The starting design is an antibody Fv, with heavy (HC) and light (LC) variable domains, modelled against a bacterial methylated-DNA--[protein]-cysteine S-methyltransferase.

Target sequence: MLGCITFIKNVKKNSFAERVRDAVRQIPRGETRSYREVARAIGHPGAARAVGTVMKNNHDLSVPCHRVIRANGEIGGFNRGGSEAKKKLLKLESAI

Starting design: VH: QVQLQESGAELVRPGASVKLSCKASGYTDTDYDNNWVKQRPGQGLEWIGNIYNIYGTTNYNQKFKDKATLTVDKSSNTAYIQLSSPTSEDSAVYYCTRRYNGRDYWGQGTTLTVSA VL: DIQLTQSPALMSASPGEKVTMTCSASSSVDYIYWYQQKPRSSPKPWIYLTSKLASGVPARFSGSGSGTSYSLTISSMEAEDAATYYCQQSELVLRTFGGGTKLELK

A model of the two together, with the target as the first chain:
Amino acid sequence: MLGCITFIKNVKKNSFAERVRDAVRQIPRGETRSYREVARAIGHPGAARAVGTVMKNNHDLSVPCHRVIRANGEIGGFNRGGSEAKKKLLKLESAI
Amino acid sequence: QVQLQESGAELVRPGASVKLSCKASGYTDTDYDNNWVKQRPGQGLEWIGNIYNIYGTTNYNQKFKDKATLTVDKSSNTAYIQLSSPTSEDSAVYYCTRRYNGRDYWGQGTTLTVSA
Amino acid sequence: DIQLTQSPALMSASPGEKVTMTCSASSSVDYIYWYQQKPRSSPKPWIYLTSKLASGVPARFSGSGSGTSYSLTISSMEAEDAATYYCQQSELVLRTFGGGTKLELK
């Protein structure tokens, strides 16, 4: 295992949640992405529900969770004032 | 109003590295990405890659991964593309583009000519 | 990689004709963006999020579609509409353009 540990040292340690947060930070102001799109972007195309859980539990203000919506365009939930607050933010950003 | 000003036309020899720039004006926010698009004469549009301004995170079209290096200078609001080892196939118009606040902005394009 | 195929590659229309061009994706996407380009000019944003018109785009333009099949429609051709139209898919880590549809005035 020592040889495997050496190779692992060169790989950044990123949890699933960290990968989700990093991908969401790449969503520019005035755009949205679906939970499914975020899941695909991090290499986990079946993980849209898990992306939603990461967003629901996120309290890092640098992560624009409000820019992640359902693929059908429905706003979805938001842990900072619910779907109405999320919709207002998206309208202020001209994302919807 | 946001405007993207690209650097002027370039004529380079094969192999001479070249760096093109795209300066944005009319911005008060840094929350955007910068995209680069290539168009050869008489041909369609090819997305090269993007760079997110705040974090410097880059994504490349696989075709350009060993050709292009994208960087940003946050203090001057300027994005750059550096092309390594240019060949005649790199002769094209290069556009910088970004999306911000639901708007899609394009620079005027920079013509790069790689001559023998 | 998601491939976008635009059809037809070249078409012409007389003033007043209805024009429809298509953009097919090799796998499902959530949205398609459309750009208009005239000779010696940069591409202009035309339709975003499949169906929303960019600022200044005439109401005779519309976009529709879902999944793998999208279209741009001009309800009544005008001379100024002669241009090349490109579709784009814009996922977070990959953006792809279609090959373009050149629309000429007849």

Every structure and binding outcome here is computed, and none is measured. Numbering runs sequentially along each chain rather than by an antibody scheme. Binder residues are marked HC or LC, and unmarked residues belong to the target.

The heavy chain covers the target from Arg25 to Glu31, where a helix runs into a loop. HC Asp31 and HC Asn101 make backbone hydrogen bonds with Arg29, and HC Asp31 also pairs with Arg67. The light chain lies along the next helix, where LC Asp30 forms a salt bridge with Arg36 and LC Glu91 with Arg40. LC Leu92 sits among Ala23, Gln26, Ile27, Arg33 and Ala41. This is the initial working design, and each mutant is built on and compared with the working design of the moment.

## Mutant 1: HC Y52F

Our model suggests that HC Y52F severely hinders recognition of the target. The CDR-H2 tyrosine rests against Arg25 and Gln26 and hydrogen bonds to the Arg25 backbone. Phenylalanine lacks the hydroxyl and yields no reliable pose, so that bond probably helps seat this design.

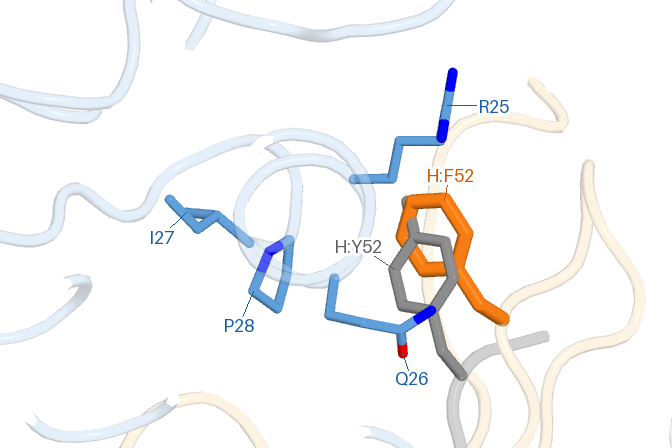
HC Y52F beside target Arg25 to Pro28, with the old side chain gray, the new one orange and target residues blue. Here and below, any dashes link polar atoms that lie close in one sampled model; a bond that most other predictions lack is treated as absent in the text.

## Mutant 2: LC E91D

When it comes to LC E91D, predicted binding gets worse. The CDR-L3 glutamate pairs with Arg40. Aspartate keeps the charge but is a methylene shorter and may not reach, although the mutant's placement is too uncertain to confirm this.

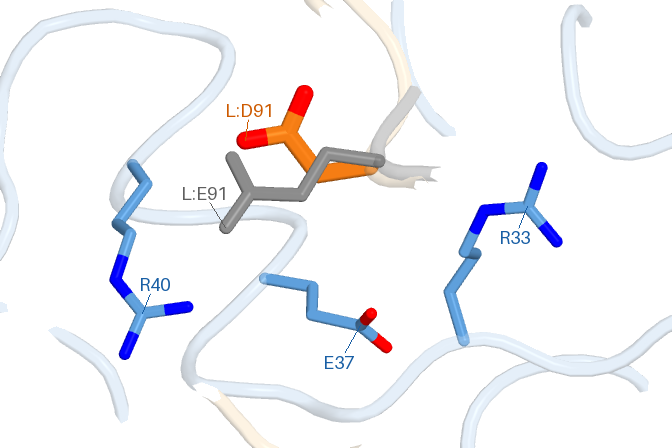
LC E91D with target Arg33, Glu37 and Arg40.

## Mutant 3: HC Y100D

HC Y100D is predicted to leave the binder looser than the working design. The CDR-H3 tyrosine lies against Arg29, and the mutant has no dependable pose. An acid might seem a natural partner for arginine, but the ring's broad surface may matter more here.

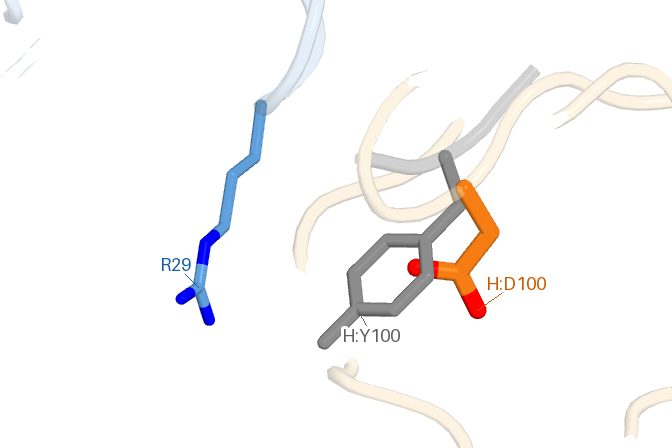
HC Y100D with target Arg29.

## Mutant 4: LC V93T

With LC V93T engineered in, the target is expected to find the binder a largely unchanged partner. Valine in CDR-L3 contacts Ala41, which the similarly sized but polar threonine only grazes. That contact appears to contribute little, and the working design keeps valine.

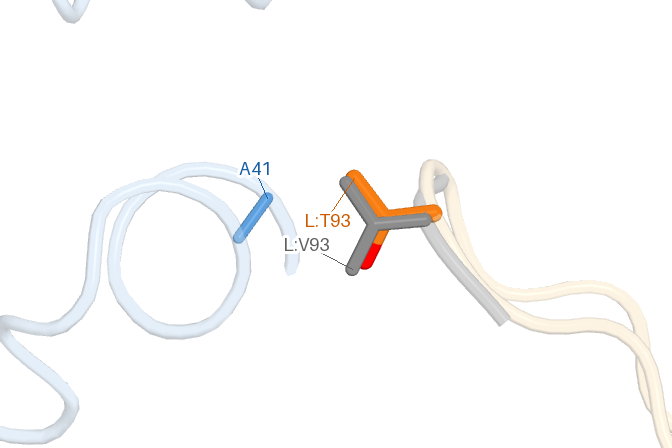
LC V93T with target Ala41.

## Mutant 5: HC Y32L

For predicted binding, HC Y32L is highly detrimental. The CDR-H1 tyrosine only brushes Pro28, yet the leucine mutant cannot be placed with confidence. Target contacts do not explain so large a loss; the ring may support the binder's own loops.

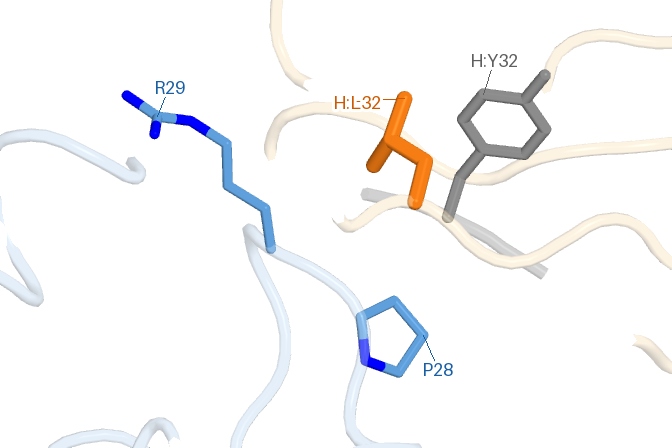
HC Y32L with target Pro28 and Arg29.

## Mutant 6: HC N101Y/LC V93L

Our model suggests that HC N101Y/LC V93L enhances recognition of the target. In CDR-H3, tyrosine gives up asparagine's hydrogen bonds to Arg29 but lies against both Arg29 and Glu93. In CDR-L3, leucine keeps the Ala41 contact and extends to Gln26. Elsewhere, HC Asp31 gains a salt bridge with Arg29, LC Glu91 meets Edge-of-helix residue Glu37, and LC Leu92 meets Val38.

Broader packing may explain the gain, though neither change can be credited alone. Both enter the working design.

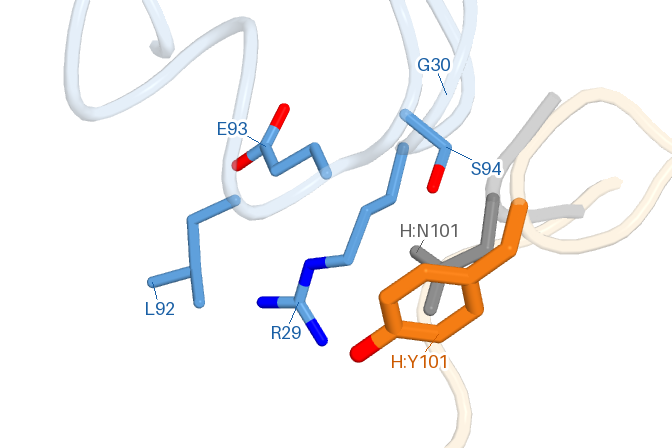
HC N101Y with target Arg29, Gly30 and Leu92 to Ser94.

## Mutant 7: HC D29I/N59R

With HC D29I/N59R, modelled binding gets much worse. HC Asp29 in CDR-H1 pairs with target Arg29, and HC Asn59 in CDR-H2 hydrogen bonds to Gln26. No trustworthy pose emerges for the mutant. The lost salt bridge, a bulky cation beside Gln26, or both could be responsible.

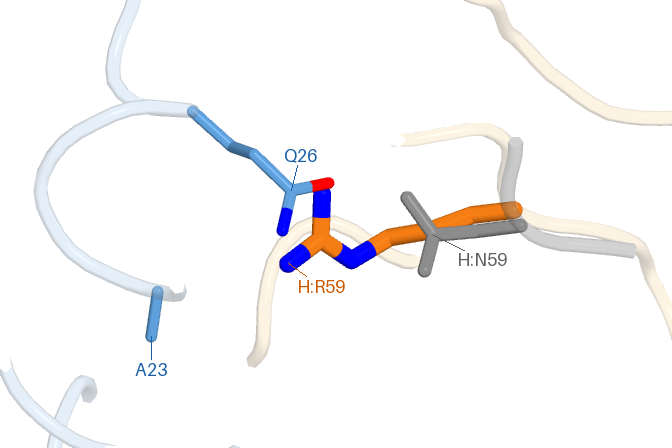
HC N59R laid onto the earlier design's pose, with target Ala23 and Gln26.

## Mutant 8: LC E91D

On the updated working design, LC E91D is predicted to give a far looser binder. The glutamate now lies against Glu37, despite their like charges, while bridging to Arg40. Aspartate again leaves the pose unresolved, suggesting that reach matters as well as charge.

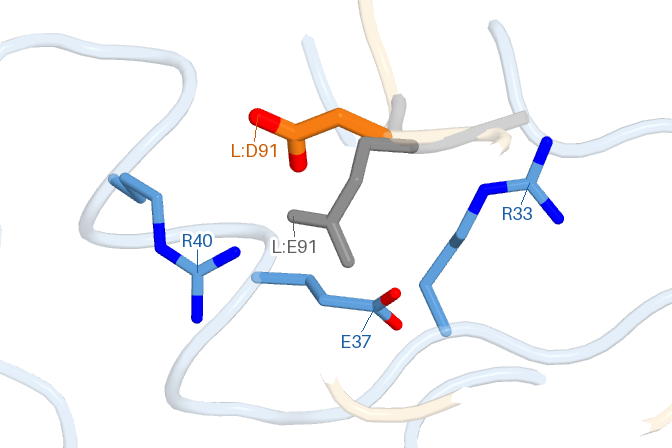
LC E91D beside target Arg33, Glu37 and Arg40.

## Mutant 9: LC D30W/S90R

If LC D30W/S90R is introduced, the target is expected to find the binder a much looser partner. LC Asp30 in CDR-L1 bonds with Ser34 and Arg36, while LC Ser90 in CDR-L3 has a backbone hydrogen bond to Arg33. The mutant finds no convincing placement. Tryptophan removes a charge pair and arginine may repel Arg33, but their effects cannot be separated.

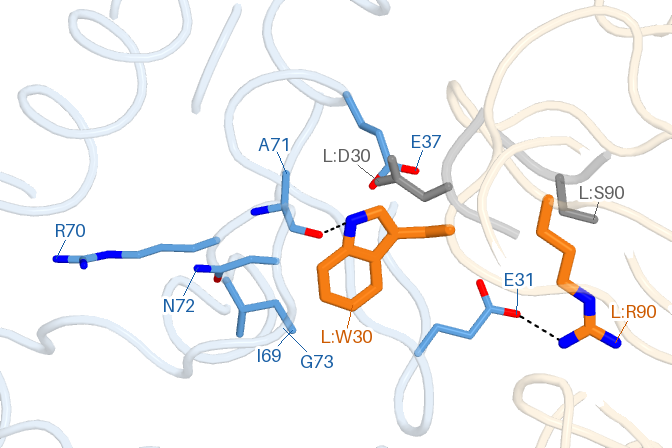
LC D30W/S90R with target Glu31, Glu37 and Ile69 to Gly73.

## Mutant 10: LC E91W

For computed binding, LC E91W is strongly detrimental. A large neutral ring cannot replace glutamate's salt bridge with Arg40, and the pose becomes uncertain. Together with the aspartate results, this points to a need for a long acidic side chain, even with Glu37 nearby.

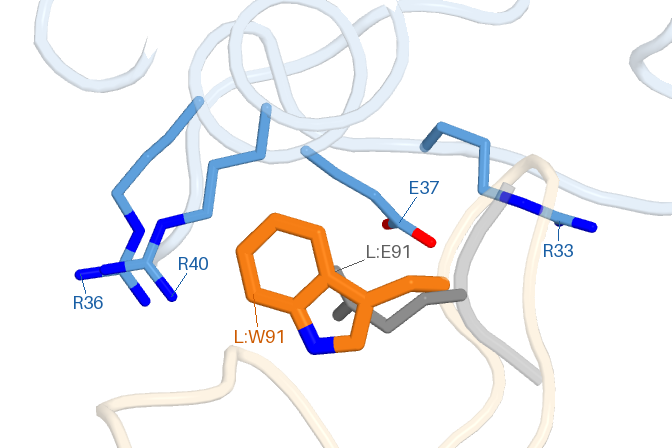
LC E91W with target Arg33, Arg36, Glu37 and Arg40.

## Mutant 11: LC Y31R

Our model suggests that LC Y31R improves recognition of the target. The CDR-L1 tyrosine has no consistent target contact, whereas arginine forms a salt bridge with Glu37 and a hydrogen bond to the Thr32 backbone. These apparently outweigh its closeness to the positive Arg33. The change joins the working design.

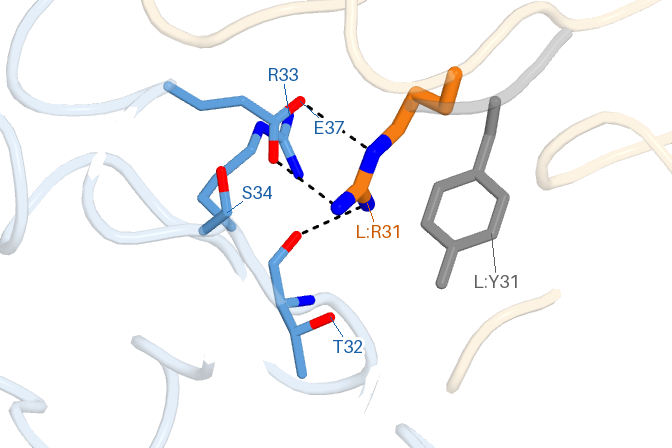
LC Y31R with target Thr32, Arg33, Ser34 and Glu37.

## Mutant 12: HC R99K

As for HC R99K, predicted binding gets worse. Both side chains contact Glu31 from CDR-H3, and lysine avoids the like-charge approach to Arg33. HC Tyr52 also picks up Pro28. However, LC Ser90 loses its bond to Arg33 and LC Leu92 loses Val38, so the cost may come from a shift in how the light chain sits.

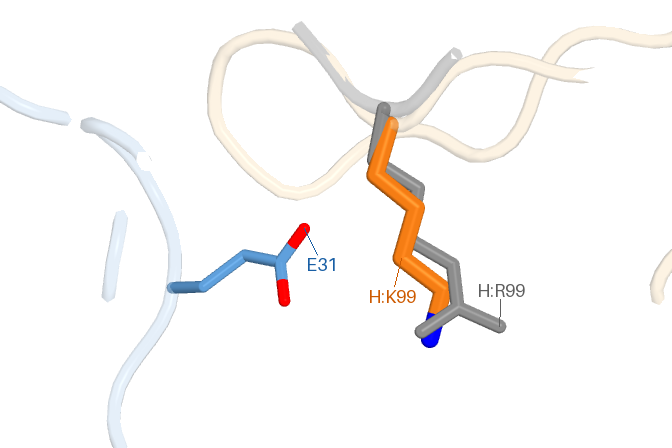
HC R99K with target Glu31.

## Mutant 13: HC Y52F

HC Y52F is now predicted to be on par with the working design. Here the tyrosine contacts only Gln26, with no bond to Arg25, while phenylalanine lies along Arg25, Gln26, Ile27 and Pro28. The hydroxyl seems dispensable once it has no target partner, which would explain the contrast with the first mutant. Tyrosine stays.

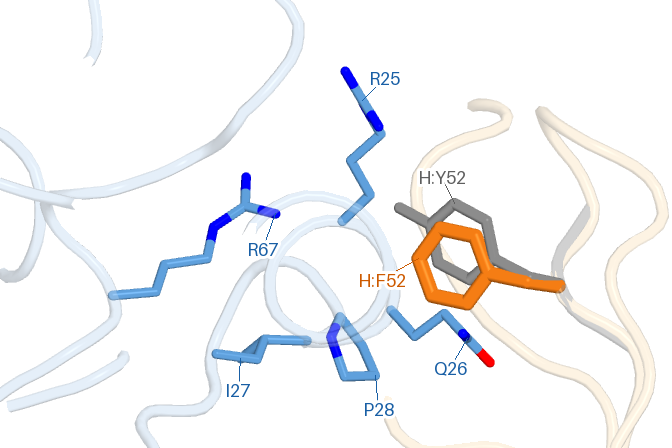
HC Y52F with target Arg25 to Pro28 and Arg67.

## Mutant 14: LC L93H

With LC L93H built in, the binder is expected to be much the same partner for the target. Histidine loses leucine's Gln26 contact but stays against Ala41 and hydrogen bonds to its backbone. HC Tyr52 gains Pro28 and HC Arg99 pairs with Glu31, while LC Glu91 stops packing against Glu37. The trades appear to cancel, and leucine stays.

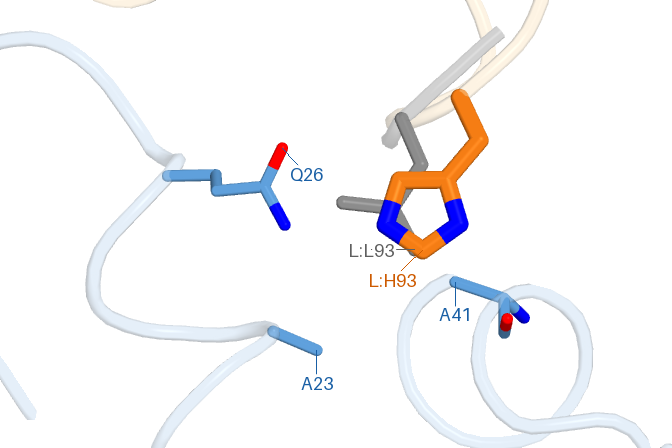
LC L93H with target Ala23, Gln26 and Ala41.

## Mutant 15: LC L92E

For predicted binding, LC L92E is severely detrimental. This CDR-L3 leucine nestles among Ala23, Gln26, Ile27, Arg33, Val38 and Ala41. Glutamate gives no reliable pose, plausibly because burying a charge in this largely nonpolar patch is costly.

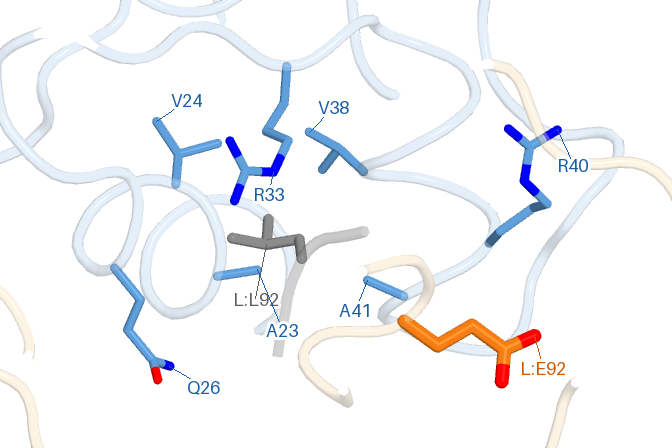
LC L92E laid onto the earlier design's pose, with target residues including Ala23, Gln26, Arg33, Val38 and Ala41.

## Mutant 16: HC Y101N/LC R31K

Our model suggests that HC Y101N/LC R31K has little effect on recognition. Asparagine exchanges tyrosine's packing against Arg29, Glu93 and Ser94 for a hydrogen bond to Arg29. Lysine keeps the Glu37 salt bridge but drops the Thr32 bond. Elsewhere, HC Asp31 loses its salt bridge with Arg29, and HC Arg99 is no longer close to Arg33. The changes may each be tolerated or may offset one another, and neither is carried forward.

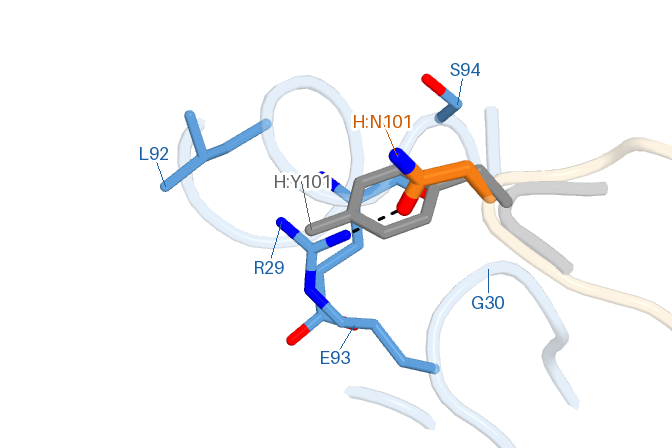
HC Y101N with target Arg29, Gly30 and Leu92 to Ser94.

## Mutant 17: LC D30E

When it comes to LC D30E, predicted binding gets better. Like the aspartate it replaces, glutamate hydrogen bonds to Ser34, pairs with Arg36 and Arg40, and touches Glu37, though it no longer packs against Arg36. HC Arg99 loses its close approach to Arg33, and LC Glu91 its packing against Glu37.

No new contact explains the gain, but the longer side chain may allow more comfortable spacing of the charges. The change enters the working design.

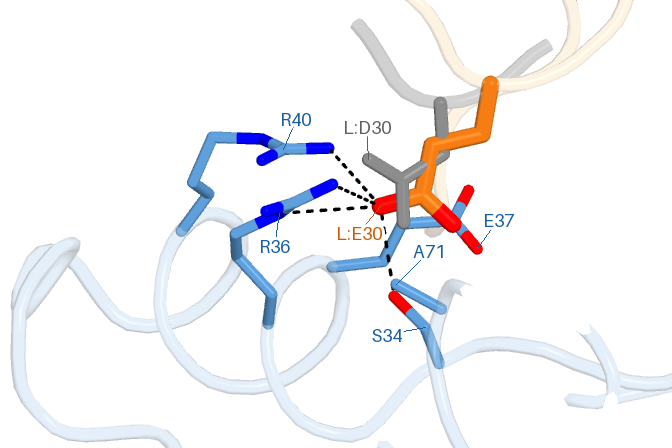
LC D30E with target Ser34, Arg36, Glu37, Arg40 and Ala71.

## Mutant 18: HC Y55D

HC Y55D is predicted to bind more loosely than the working design. The CDR-H2 tyrosine leans on Arg25 and hydrogen bonds to the Ser62 backbone. Aspartate makes no lasting target contact, probably because it is too short to do either job.

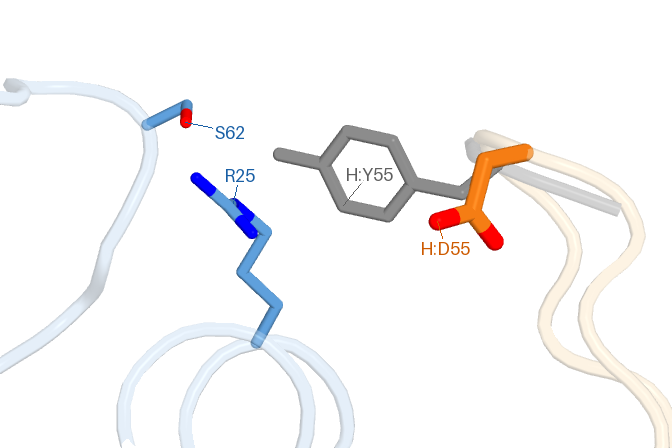
HC Y55D with target Arg25 and Ser62.

## The final design

The best design is mutant 17, which carries HC N101Y and LC D30E/Y31R/V93L. Its predicted binding is far better than that of the starting design, with moderate confidence in the modelled interface.

Final design: VH: QVQLQESGAELVRPGASVKLSCKASGYTDTDYDNNWVKQRPGQGLEWIGNIYNIYGTTNYNQKFKDKATLTVDKSSNTAYIQLSSPTSEDSAVYYCTRRYYGRDYWGQGTTLTVSA VL: DIQLTQSPALMSASPGEKVTMTCSASSSVERIYWYQQKPRSSPKPWIYLTSKLASGVPARFSGSGSGTSYSLTISSMEAEDAATYYCQQSELLLRTFGGGTKLELK

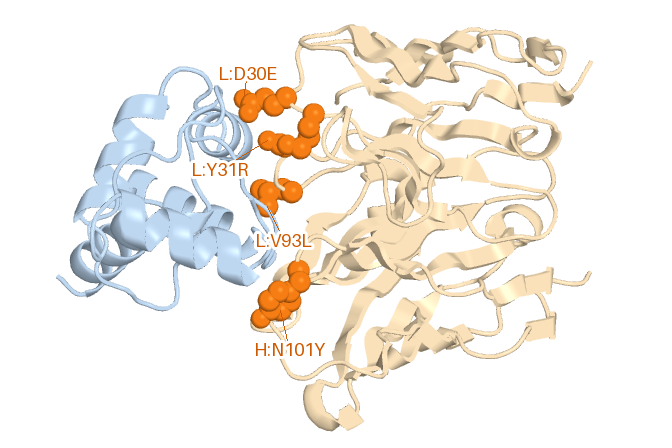
The whole final complex, with the target pale blue, the binder pale orange and side chains that differ from the start as orange spheres.

## What this target wants

The predictions favor acids that can reach the target's arginines. Glutamate does better than aspartate at both LC 30, facing Arg36 and Arg40, and LC 91, facing Arg40. A positive side chain at LC 31 complements Glu37, and leucine at LC 92 fills the patch around Ala23, Ile27, Val38 and Ala41. LC 93 is more permissive: threonine matches valine, and histidine matches leucine.

On the heavy chain, the modelled interface centers on target Arg29, held by HC Asp29, HC Asp31 and HC Tyr101, although that tyrosine's own contribution is never isolated. The predictions also favor arginine at HC 99, against Glu31, and tyrosines at HC 32, HC 55 and HC 100. At HC 52, the hydroxyl appears to matter when it bonds to the target backbone.

The changes to avoid are shortening or removing the acid at LC 91, putting an acid at LC 92, and trading a tyrosine for aspartate merely because an arginine is nearby. Sparse target contact, as at HC Tyr32, does not make a residue safe to replace.